Researcher: The target is L-dopachrome isomerase from a Verrucomicrobiota bacterium: MPYLLIRTNRQISEAEQSSLLAEASQIVATSLAKPEKYVMVGYEPTSALVFDSKPDPAVFLDLRSIGIPEPARKTIAGALAKCMVERLDVSADRVYLVMTDVPAKHWGQGETTFG

The starting binder is a nanobody: QVQLVESGGGLVQAGGSLRLSCAASGFTIIYSIIHWYRQAPGKEREWVAAIITVVGYAHYADSVKGRFTISRDNAKNTVYLQMNSLKPEDTAVYYCNVKRSEHPDDTEDYWGQGTQVTVSA

Backbone model:
């Protein structure tokens, strides 16, 4: 059950947001070997983001999933970073990703959990 | 039935090249992450490379970076590993692997039977 949150100080149009979210969803689903119907991706722009004491374009990615296999992690990170560079016009060295592997019983859906 | 079949292994002299194939059946590779692993006798299975087939993004182990190239042909449902500048330490059985799931909390690994690569000095 993957969730990706894209936090950035880059404002983009609604059409650009739709394209970004669609590509990110495909990368996450494919990379984690999860059906895309279970993938959630959010775009969360903010005017107040600083990295290296600079307000220049930056992206913080928060990926949570039931299972993030060890061999895939660097590949996922690279693919998502490339996506952010191309679609948000940010430098790769200002894109950061945190990955959290979540036990199924800690993931709720509706009135139940997956575990 | 999900199956992966490796081919293209053989005996080659150091400095030579081989191209391995991983032919998939029972699923389409276009929405997959495909890995190559290798295992030398008496050693643990070692990750070599991966490709995210939908976008073509590839990643490599440091030991093979610059010498090996992973690629895919979605129309042939096949992933390739082009191995150049081969060294004796590349001698191993090479396996391809895919993870698949129909549920958000369950993932299965699928492995091929492997193909032998032997690099002579």
């Amino acid at each position: 059950m993957p969730y990706l949150l894209i936090r950035t100080n880059r404002q983009i149009s609604e059409a650009e947001q739709s394209s970004l979210l669609a590509e990110a969803s495909q990368i996450v689903a494919t990379s984690l070997a999860k059906p895309e119907k279970y993938v959630m991706v959010g775009y969360e722009p903010t005017s107040a983001l600083v990295f290296d004491s600079k307000p220049d374009p930056a992206v913080f990615l928060d990926l949570r999933s039931i299972g993030i296999p060890e061999p895939a992690r660097k590949t996922i990170a690279g693919a998502l970073a490339k996506c952010m560079v191309e679609r948000l016009d940010v430098s790769a060295d200002r894109v950061y990703l945190v990955m959290t592997d979540v036990p199924a019983k800690h993931w709720g859906q509706g009135e139940t959990t997956f575990g | 039935q999900v199956q992966l079949v490796e081919s293209g292994g053989g005996l080659v002299q150091a400095g030579g090249s081989l191209r391995l194939s991983c032919a998939a059946s029972g699923f389409t590779i276009i929405y997959s992450i495909i890995h190559w692993y290798r295992q030398a006798p008496g050693k643990e299975r070692e990750w070599v490379a991966a490709i995210i087939t939908v976008v073509g993004y590839a990643h490599y182990a440091d030991s093979v970076k610059g010498r090996f190239t992973i690629s895919r042909d979605n129309a042939k449902n096949t992933v390739y590993l082009q191995m150049n500048s081969l060294k004796p330490e590349d001698t191993a059985v090479y396996y391809c692997n895919v993870k698949r799931s129909e549920h958000p909390d369950d993932t299965e690994d699928y492995w091929g039977q492997g193909t032998q690569v032997t690099v002579s000095a």

How does it sit?

Modeller: Every structure and outcome here is a computed prediction, with nothing measured. Numbering is sequential along each chain, not by an antibody scheme.

The binder's CDR2 lies against target helices: Val54 on Gln26 and Thr30, Val55 on Ile27, and Ile52, Tyr57 and His59 around Thr75. CDR1's Ile33 meets target Ser31, Ala72 and Thr75, while binder His35 and framework residues Tyr37 and Trp47 surround target Pro71. CDR3 reaches mostly toward target loops, with its Pro104 against Met1, Lys34, Tyr38 and Phe114.

Researcher: What does Tyr31→Asn do? This CDR1 tyrosine only grazes target Gln26 and Thr30.

Modeller: Predicted affinity increases, making this the parent, the design that further changes build on. Asn31 just brushes target Thr30. Elsewhere, binder Ile33 leaves target Ala72, and binder His59 gains a hydrogen bond to target Thr75, so the benefit may be indirect.

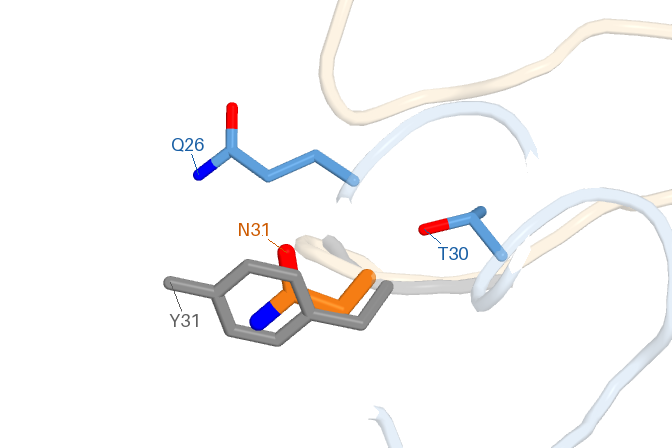
Tyr31→Asn beside target Gln26 and Thr30, with the old side chain gray, the new one orange and target residues blue. The close-ups each come from a single predicted structure, whose polar contacts are dashed; some don't hold up in repeat predictions, and the text doesn't count them.

Researcher: And Ile33→Gln + Glu102→Ile + His103→Tyr + Thr107→Trp? Ile33 rests on target Ser31. In CDR3, Glu102 and His103 skim target Pro35 and Tyr38, and Thr107 skims Ala33 and Lys34.

Modeller: The variant is far inferior by the score, and the parent stays. It cannot be placed reliably on the target, so no contacts identify the responsible change.

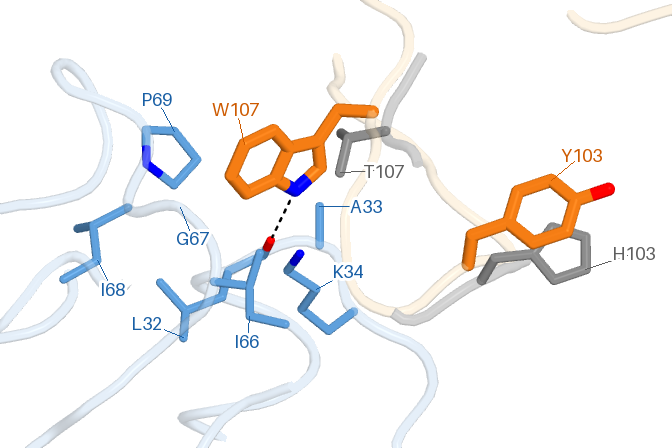
Thr107→Trp and His103→Tyr, with target Ala33, Lys34, Ile66 and Pro69.

Researcher: What about His35→Tyr + Asp105→Ile? In the parent, His35 touches target Pro71 and Ala72, and Asp105 in CDR3 touches target Ile66.

Modeller: This is predicted to bind more tightly, and both changes carry forward. Tyr35 keeps the same partners, while Ile105 contacts target Phe114 as well as Ile66. A hydrocarbon side chain probably suits that nonpolar pair better than a carboxylate, though neither change is tested alone.

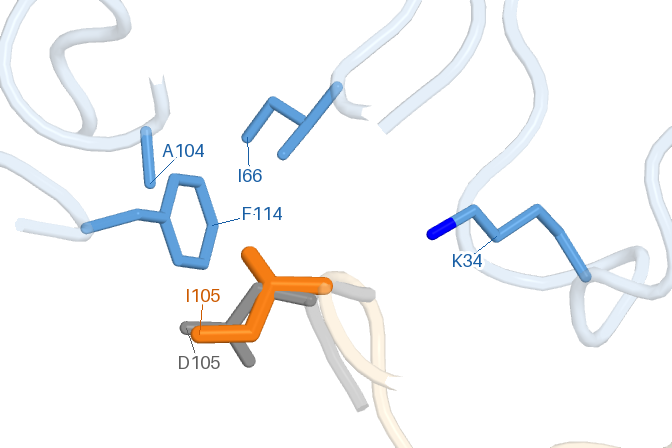
Asp105→Ile among target Lys34, Ile66, Ala104 and Phe114.

Researcher: Take Ser32→Pro + Val54→Ala + Lys99→Ile + Ser101→Leu. Val54 sits on target Gln26 and Thr30, and Lys99 on target Pro69. Ser32 lightly touches target Thr30, as Ser101 does Ala33 and Pro35.

Modeller: Predicted affinity decreases sharply, so none is kept. No dependable binding arrangement emerges. Proline might distort CDR1 and alanine might give up packing, but the effects cannot be separated.

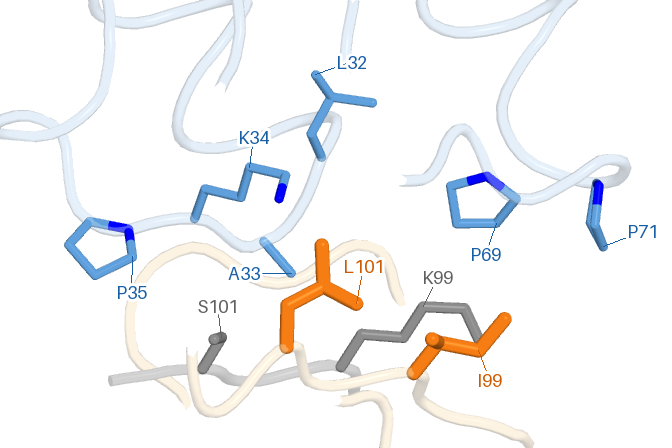
Lys99→Ile and Ser101→Leu near target Ala33, Pro35, Pro69 and Pro71.

Researcher: How does Ile33→Val + Val54→Thr fare? The isoleucine contacts target Ser31, and the valine target Gln26 and Thr30.

Modeller: It is predicted to bind much more weakly and is dropped. Val33 touches target Thr30 and Ser31, but Thr54 retains only Gln26. Binder Val55 leaves target Ile27, and binder His59 loses its hydrogen bond. Together, two modest changes seem to unsettle CDR2's fit along the helices.

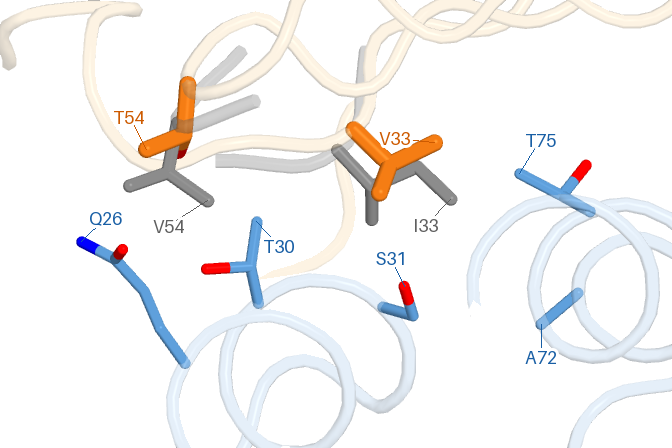
Ile33→Val and Val54→Thr, with target Gln26, Thr30, Ser31 and Thr75.

Researcher: Next is Asn31→Ser + Ile33→Lys + Tyr35→His + Asp106→Tyr. Ile33 meets target Ser31, and Tyr35 target Pro71 and Ala72. Asn31 and Asp106 graze target Thr30 and Lys34, respectively.

Modeller: By the score it is far inferior to the parent, which stands. Its position on the target is uncertain. Burying a lysine's charge between the helices could be costly, but that is only one candidate cause.

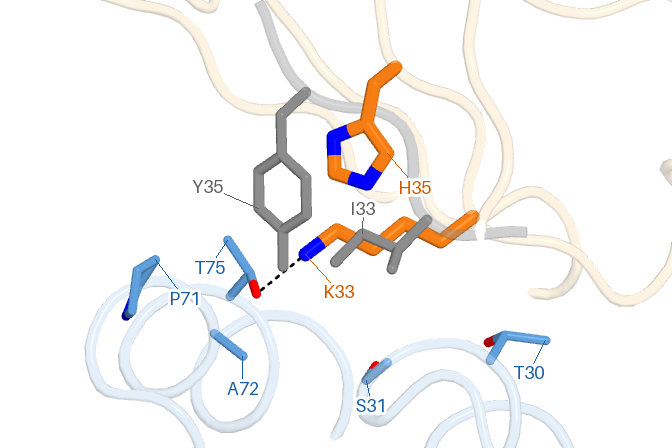
Ile33→Lys and Tyr35→His facing target Ser31, Pro71, Ala72 and Thr75.

Researcher: What happens with His103→Asn? The histidine has only glancing contact with target Lys34, Pro35 and Tyr38.

Modeller: The variant is superior by the score and becomes the parent. Asn103 touches the same residues just as lightly, but the backbone of binder Ile105 gains a hydrogen bond to target Lys34. The smaller side chain may let CDR3 settle more favorably.

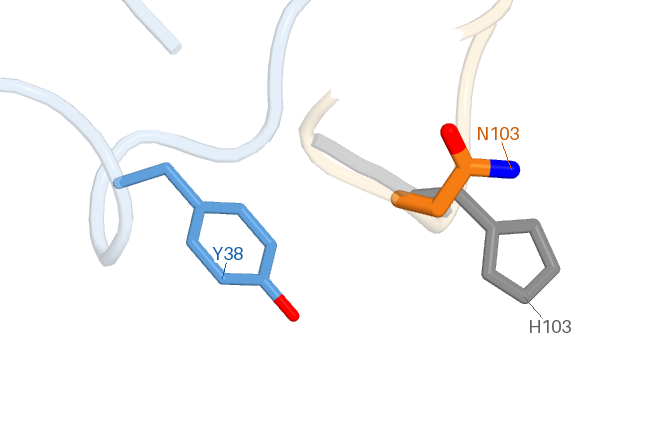
His103→Asn next to target Tyr38.

Researcher: And Ile52→Glu + Ser101→Gly? Ile52 lies against target Thr30, Ser31 and Thr75, while Ser101 brushes target Ala33 and Pro35.

Modeller: There is a large decrease in predicted affinity, so the parent remains. Glu52 contacts target Ala79 instead, and Gly101 makes a backbone-to-backbone hydrogen bond with target Ala33. Binder Asn31, Ile33 and Val54 also gain contacts, but Tyr57 loses target Lys82 and His59 its hydrogen bond. A charge may fit poorly where isoleucine bridges the helices, although glycine's flexibility could also contribute.

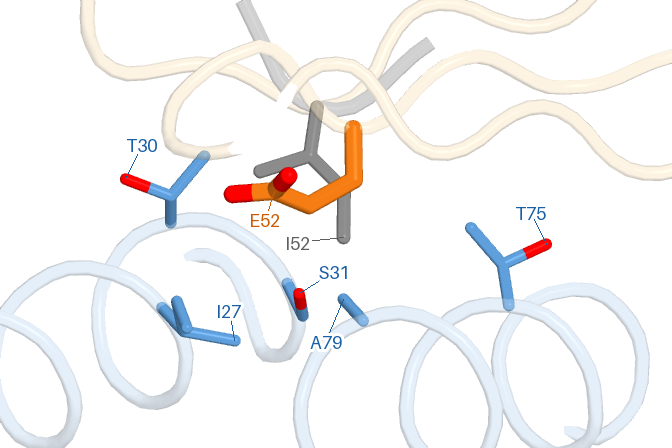
Ile52→Glu amid target Ile27, Thr30, Ser31, Thr75 and Ala79.

Researcher: Consider Ile52→Ser + Pro104→Arg + Ile105→Lys + Asp106→Tyr. Ile52 bridges those helices, and Asp106 skims target Lys34. Pro104 nestles against target Met1, Tyr38 and Phe114, and Ile105 against Ile66 and Phe114. Both backbones hydrogen-bond to Lys34, and the proline's also to Met1.

Modeller: Binding is predicted to be much weaker, and the set is discarded. There is no trustworthy pose to inspect. Two positive charges plausibly suit that largely nonpolar patch badly, and serine may leave a gap at the helices.

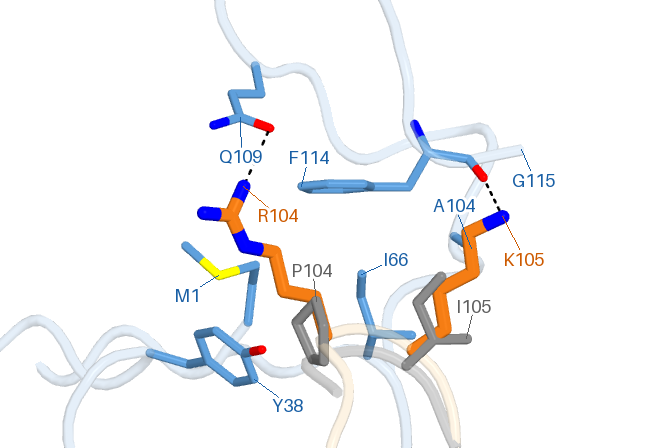
Pro104→Arg and Ile105→Lys, with target Met1, Tyr38, Ile66 and Phe114.

Researcher: What of Lys99→Ala? This CDR3 lysine leans on target Pro69.

Modeller: Predicted affinity is essentially unchanged, and the parent keeps lysine. Ala99 gives up Pro69 and only grazes target Ala33, suggesting that the lysine's contact contributes little overall.

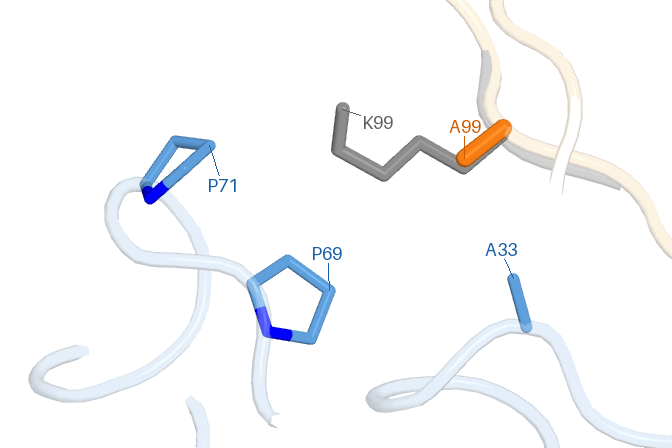
Lys99→Ala near target Ala33, Pro69 and Pro71.

Researcher: How about Ile33→Val + Glu102→Ile? Ile33 rests on target Ser31, and Glu102 just reaches target Pro35 and Tyr38.

Modeller: The pair is far inferior by the score and is not retained. Val33 adds target Thr30, Ile102 has no stable contact, and binder Ile105 gains target Ala104. However, binder Tyr35 loses target Ala72, and binder Pro104 loses its packing and hydrogen bond with target Met1. Both rounds containing Val33 fare badly, which casts suspicion on it without isolating it.

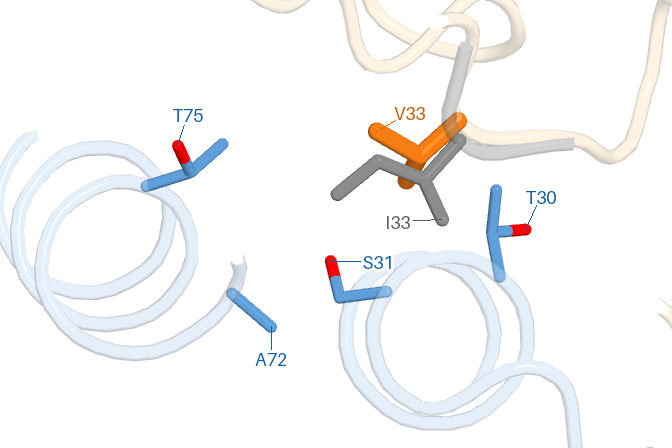
Ile33→Val beside target Thr30, Ser31, Ala72 and Thr75.

Researcher: And His59→Leu? The histidine lies against target Lys74 and Thr75, hydrogen-bonding to the latter.

Modeller: Predicted affinity decreases greatly, so histidine stays. Leucine touches both residues, but its side chain cannot hydrogen-bond. Binder Ile33 also gains target Thr75, while binder Tyr35 loses target Ala72. The missing bond is the likeliest cause, since the packing at position 59 survives.

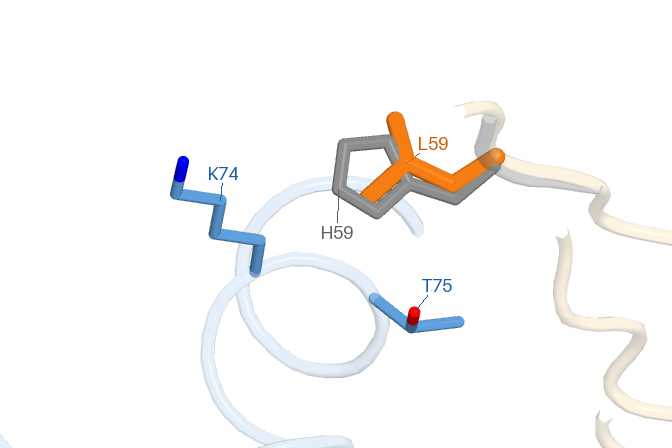
His59→Leu against target Lys74 and Thr75.

Researcher: What does Ile33→His do, replacing the isoleucine on target Ser31?

Modeller: It is predicted to bind far more weakly and is set aside. His33 hydrogen-bonds to the backbone of target Ser31 and contacts Ser31, Ala72 and Thr75, but binder His59 loses its bond to Thr75. The ring may crowd that site, gaining contacts at the expense of a more valuable one.

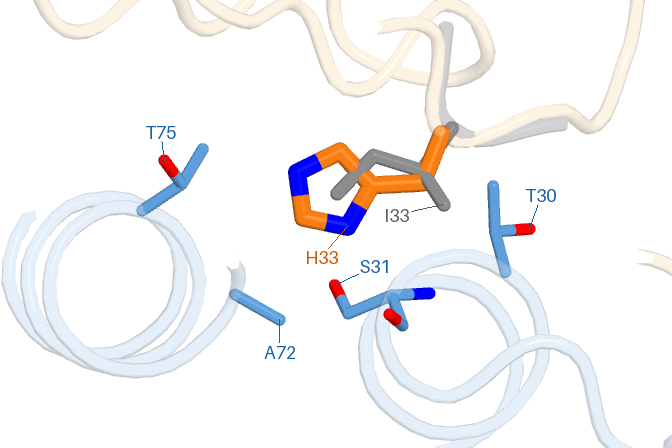
Ile33→His among target Thr30, Ser31, Ala72 and Thr75.

Researcher: Now Ser32→Asp + Tyr57→Thr + Pro104→Leu + Asp106→Thr. Tyr57 spans target Thr75, Gly78, Ala79 and Lys82, and Pro104 engages target Met1, Lys34, Tyr38 and Phe114. Ser32 and Asp106 brush target Thr30 and Lys34, respectively.

Modeller: This round is far inferior by the score, leaving the parent in place. No convincing complex is predicted. Replacing two well-connected rings could remove support from both CDR2 and CDR3, though no single change can be blamed.

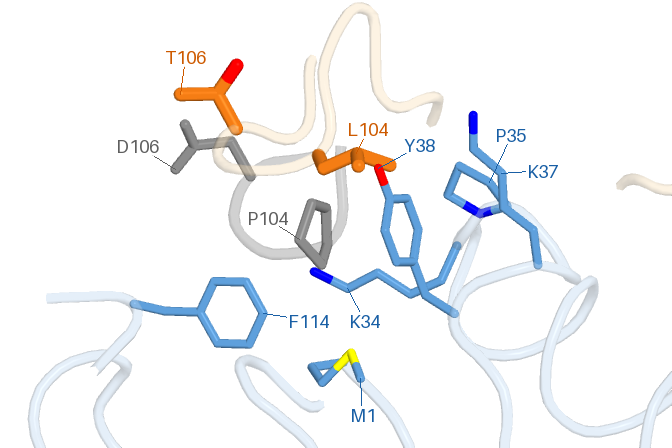
Pro104→Leu and Asp106→Thr, overlaid on the parent's pose, near target Met1, Lys34, Tyr38 and Phe114.

Researcher: What about Tyr35→Ile, where the tyrosine covers target Pro71 and Ala72?

Modeller: Much weaker binding is predicted, so the change is rejected. The variant has no reliable placement. Flat aromatic rings often stack well on proline, which may explain why histidine and tyrosine both serve here while branched isoleucine does not.

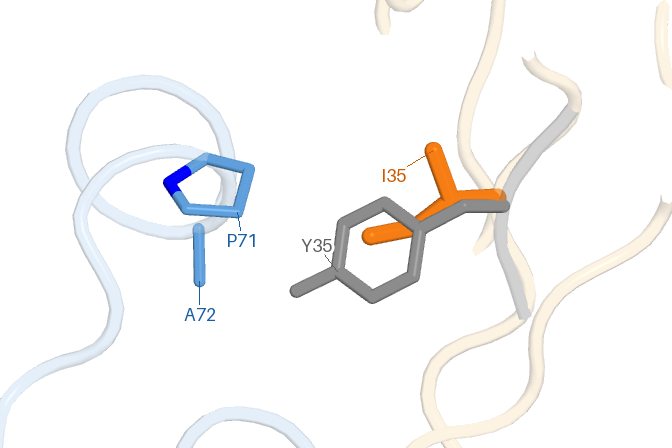
Tyr35→Ile, overlaid on the parent's pose, with target Pro71 and Ala72.

Researcher: And Ile33→Leu + Tyr35→His + Ser101→Pro + Glu102→Ile? Ile33 meets target Ser31, and Tyr35 target Pro71 and Ala72. Ser101 skims target Ala33 and Pro35, and Glu102 target Pro35 and Tyr38.

Modeller: Predicted affinity increases, and all four enter the parent. Leu33 contacts target Ser31 and Ala72, His35 keeps Pro71, and Pro101 settles on target Ala33 and Pro35. Ile102 has no lasting partner. Binder Val55 gains target Glu23, and binder Lys99 target Ala33, although binder Pro104 loses both hydrogen bonds and its contact with target Phe114. Proline may stiffen CDR3 while leucine fits between the helices, but the credit belongs to the combination.

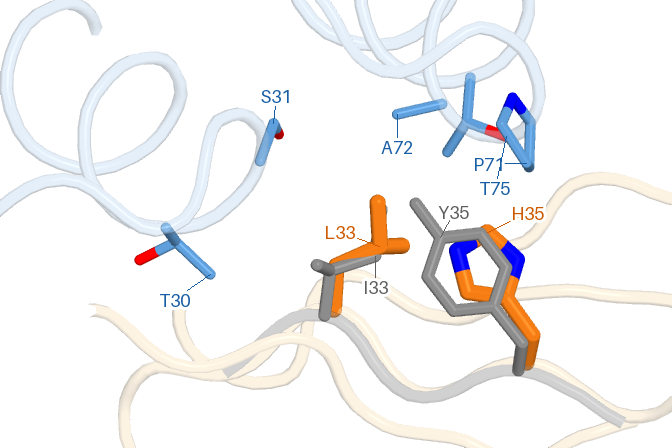
Ile33→Leu and Tyr35→His facing target Ser31, Pro71, Ala72 and Thr75.

Researcher: How does Leu33→Tyr + Val55→Phe + Tyr57→Asp + Thr107→Leu fare? Leu33 touches target Ser31 and Ala72, Val55 target Glu23 and Ile27, and Thr107 target Ala33. Tyr57 lies along the target helix from Thr75 to Lys82.

Modeller: Predicted affinity decreases steeply, and the parent is retained. The binding geometry is unresolved. Larger rings at binder positions 33 and 55 might crowd the helices, and aspartate lacks tyrosine's broad packing surface.

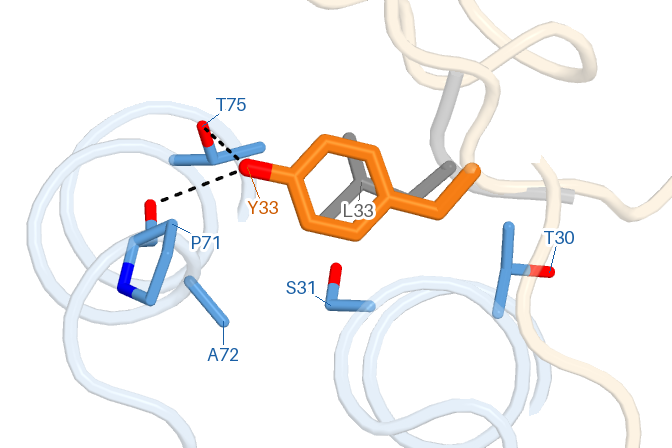
Leu33→Tyr near target Thr30, Ser31, Pro71, Ala72 and Thr75.

Researcher: Which design is best overall?

Modeller: The current parent, which is predicted to bind much more tightly than the start. It carries Tyr31→Asn + Ile33→Leu + Ser101→Pro + Glu102→Ile + His103→Asn + Asp105→Ile, with position 35 back to histidine.

Its sequence is: QVQLVESGGGLVQAGGSLRLSCAASGFTIINSLIHWYRQAPGKEREWVAAIITVVGYAHYADSVKGRFTISRDNAKNTVYLQMNSLKPEDTAVYYCNVKRPINPIDTEDYWGQGTQVTVSA

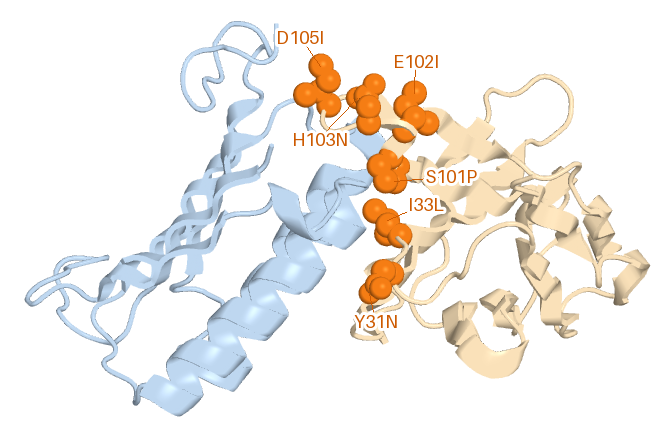
The final complex, with the target pale blue, the binder pale orange and side chains that differ from the start as orange spheres.

Researcher: What does this target want from a binder?

Modeller: Along the helices, the predictions favor keeping binder His59 hydrogen-bonded to target Thr75, supported by nonpolar Ile52, Val54 and Val55 and aromatic Tyr57. The evidence for those four comes only from combined changes. Target Pro71 appears to prefer a ring, histidine or tyrosine, at binder position 35. Binder position 33 suits isoleucine or leucine, whereas variants with shorter, polar, charged or aromatic residues there all fare poorly, mostly alongside other changes.

In CDR3, the favored design has Pro101 on target Ala33 and Pro35, Pro104 on target Tyr38, and hydrophobic Ile105 on target Ile66 and Phe114, with its backbone bonded to Lys34. Small, polar asparagine is favored at the peripheral binder positions 31 and 103, while binder Lys99 seems dispensable.

The predictions argue against combinations that put charges at the central packing positions, and against gaining contacts at the cost of the hydrogen bond to target Thr75.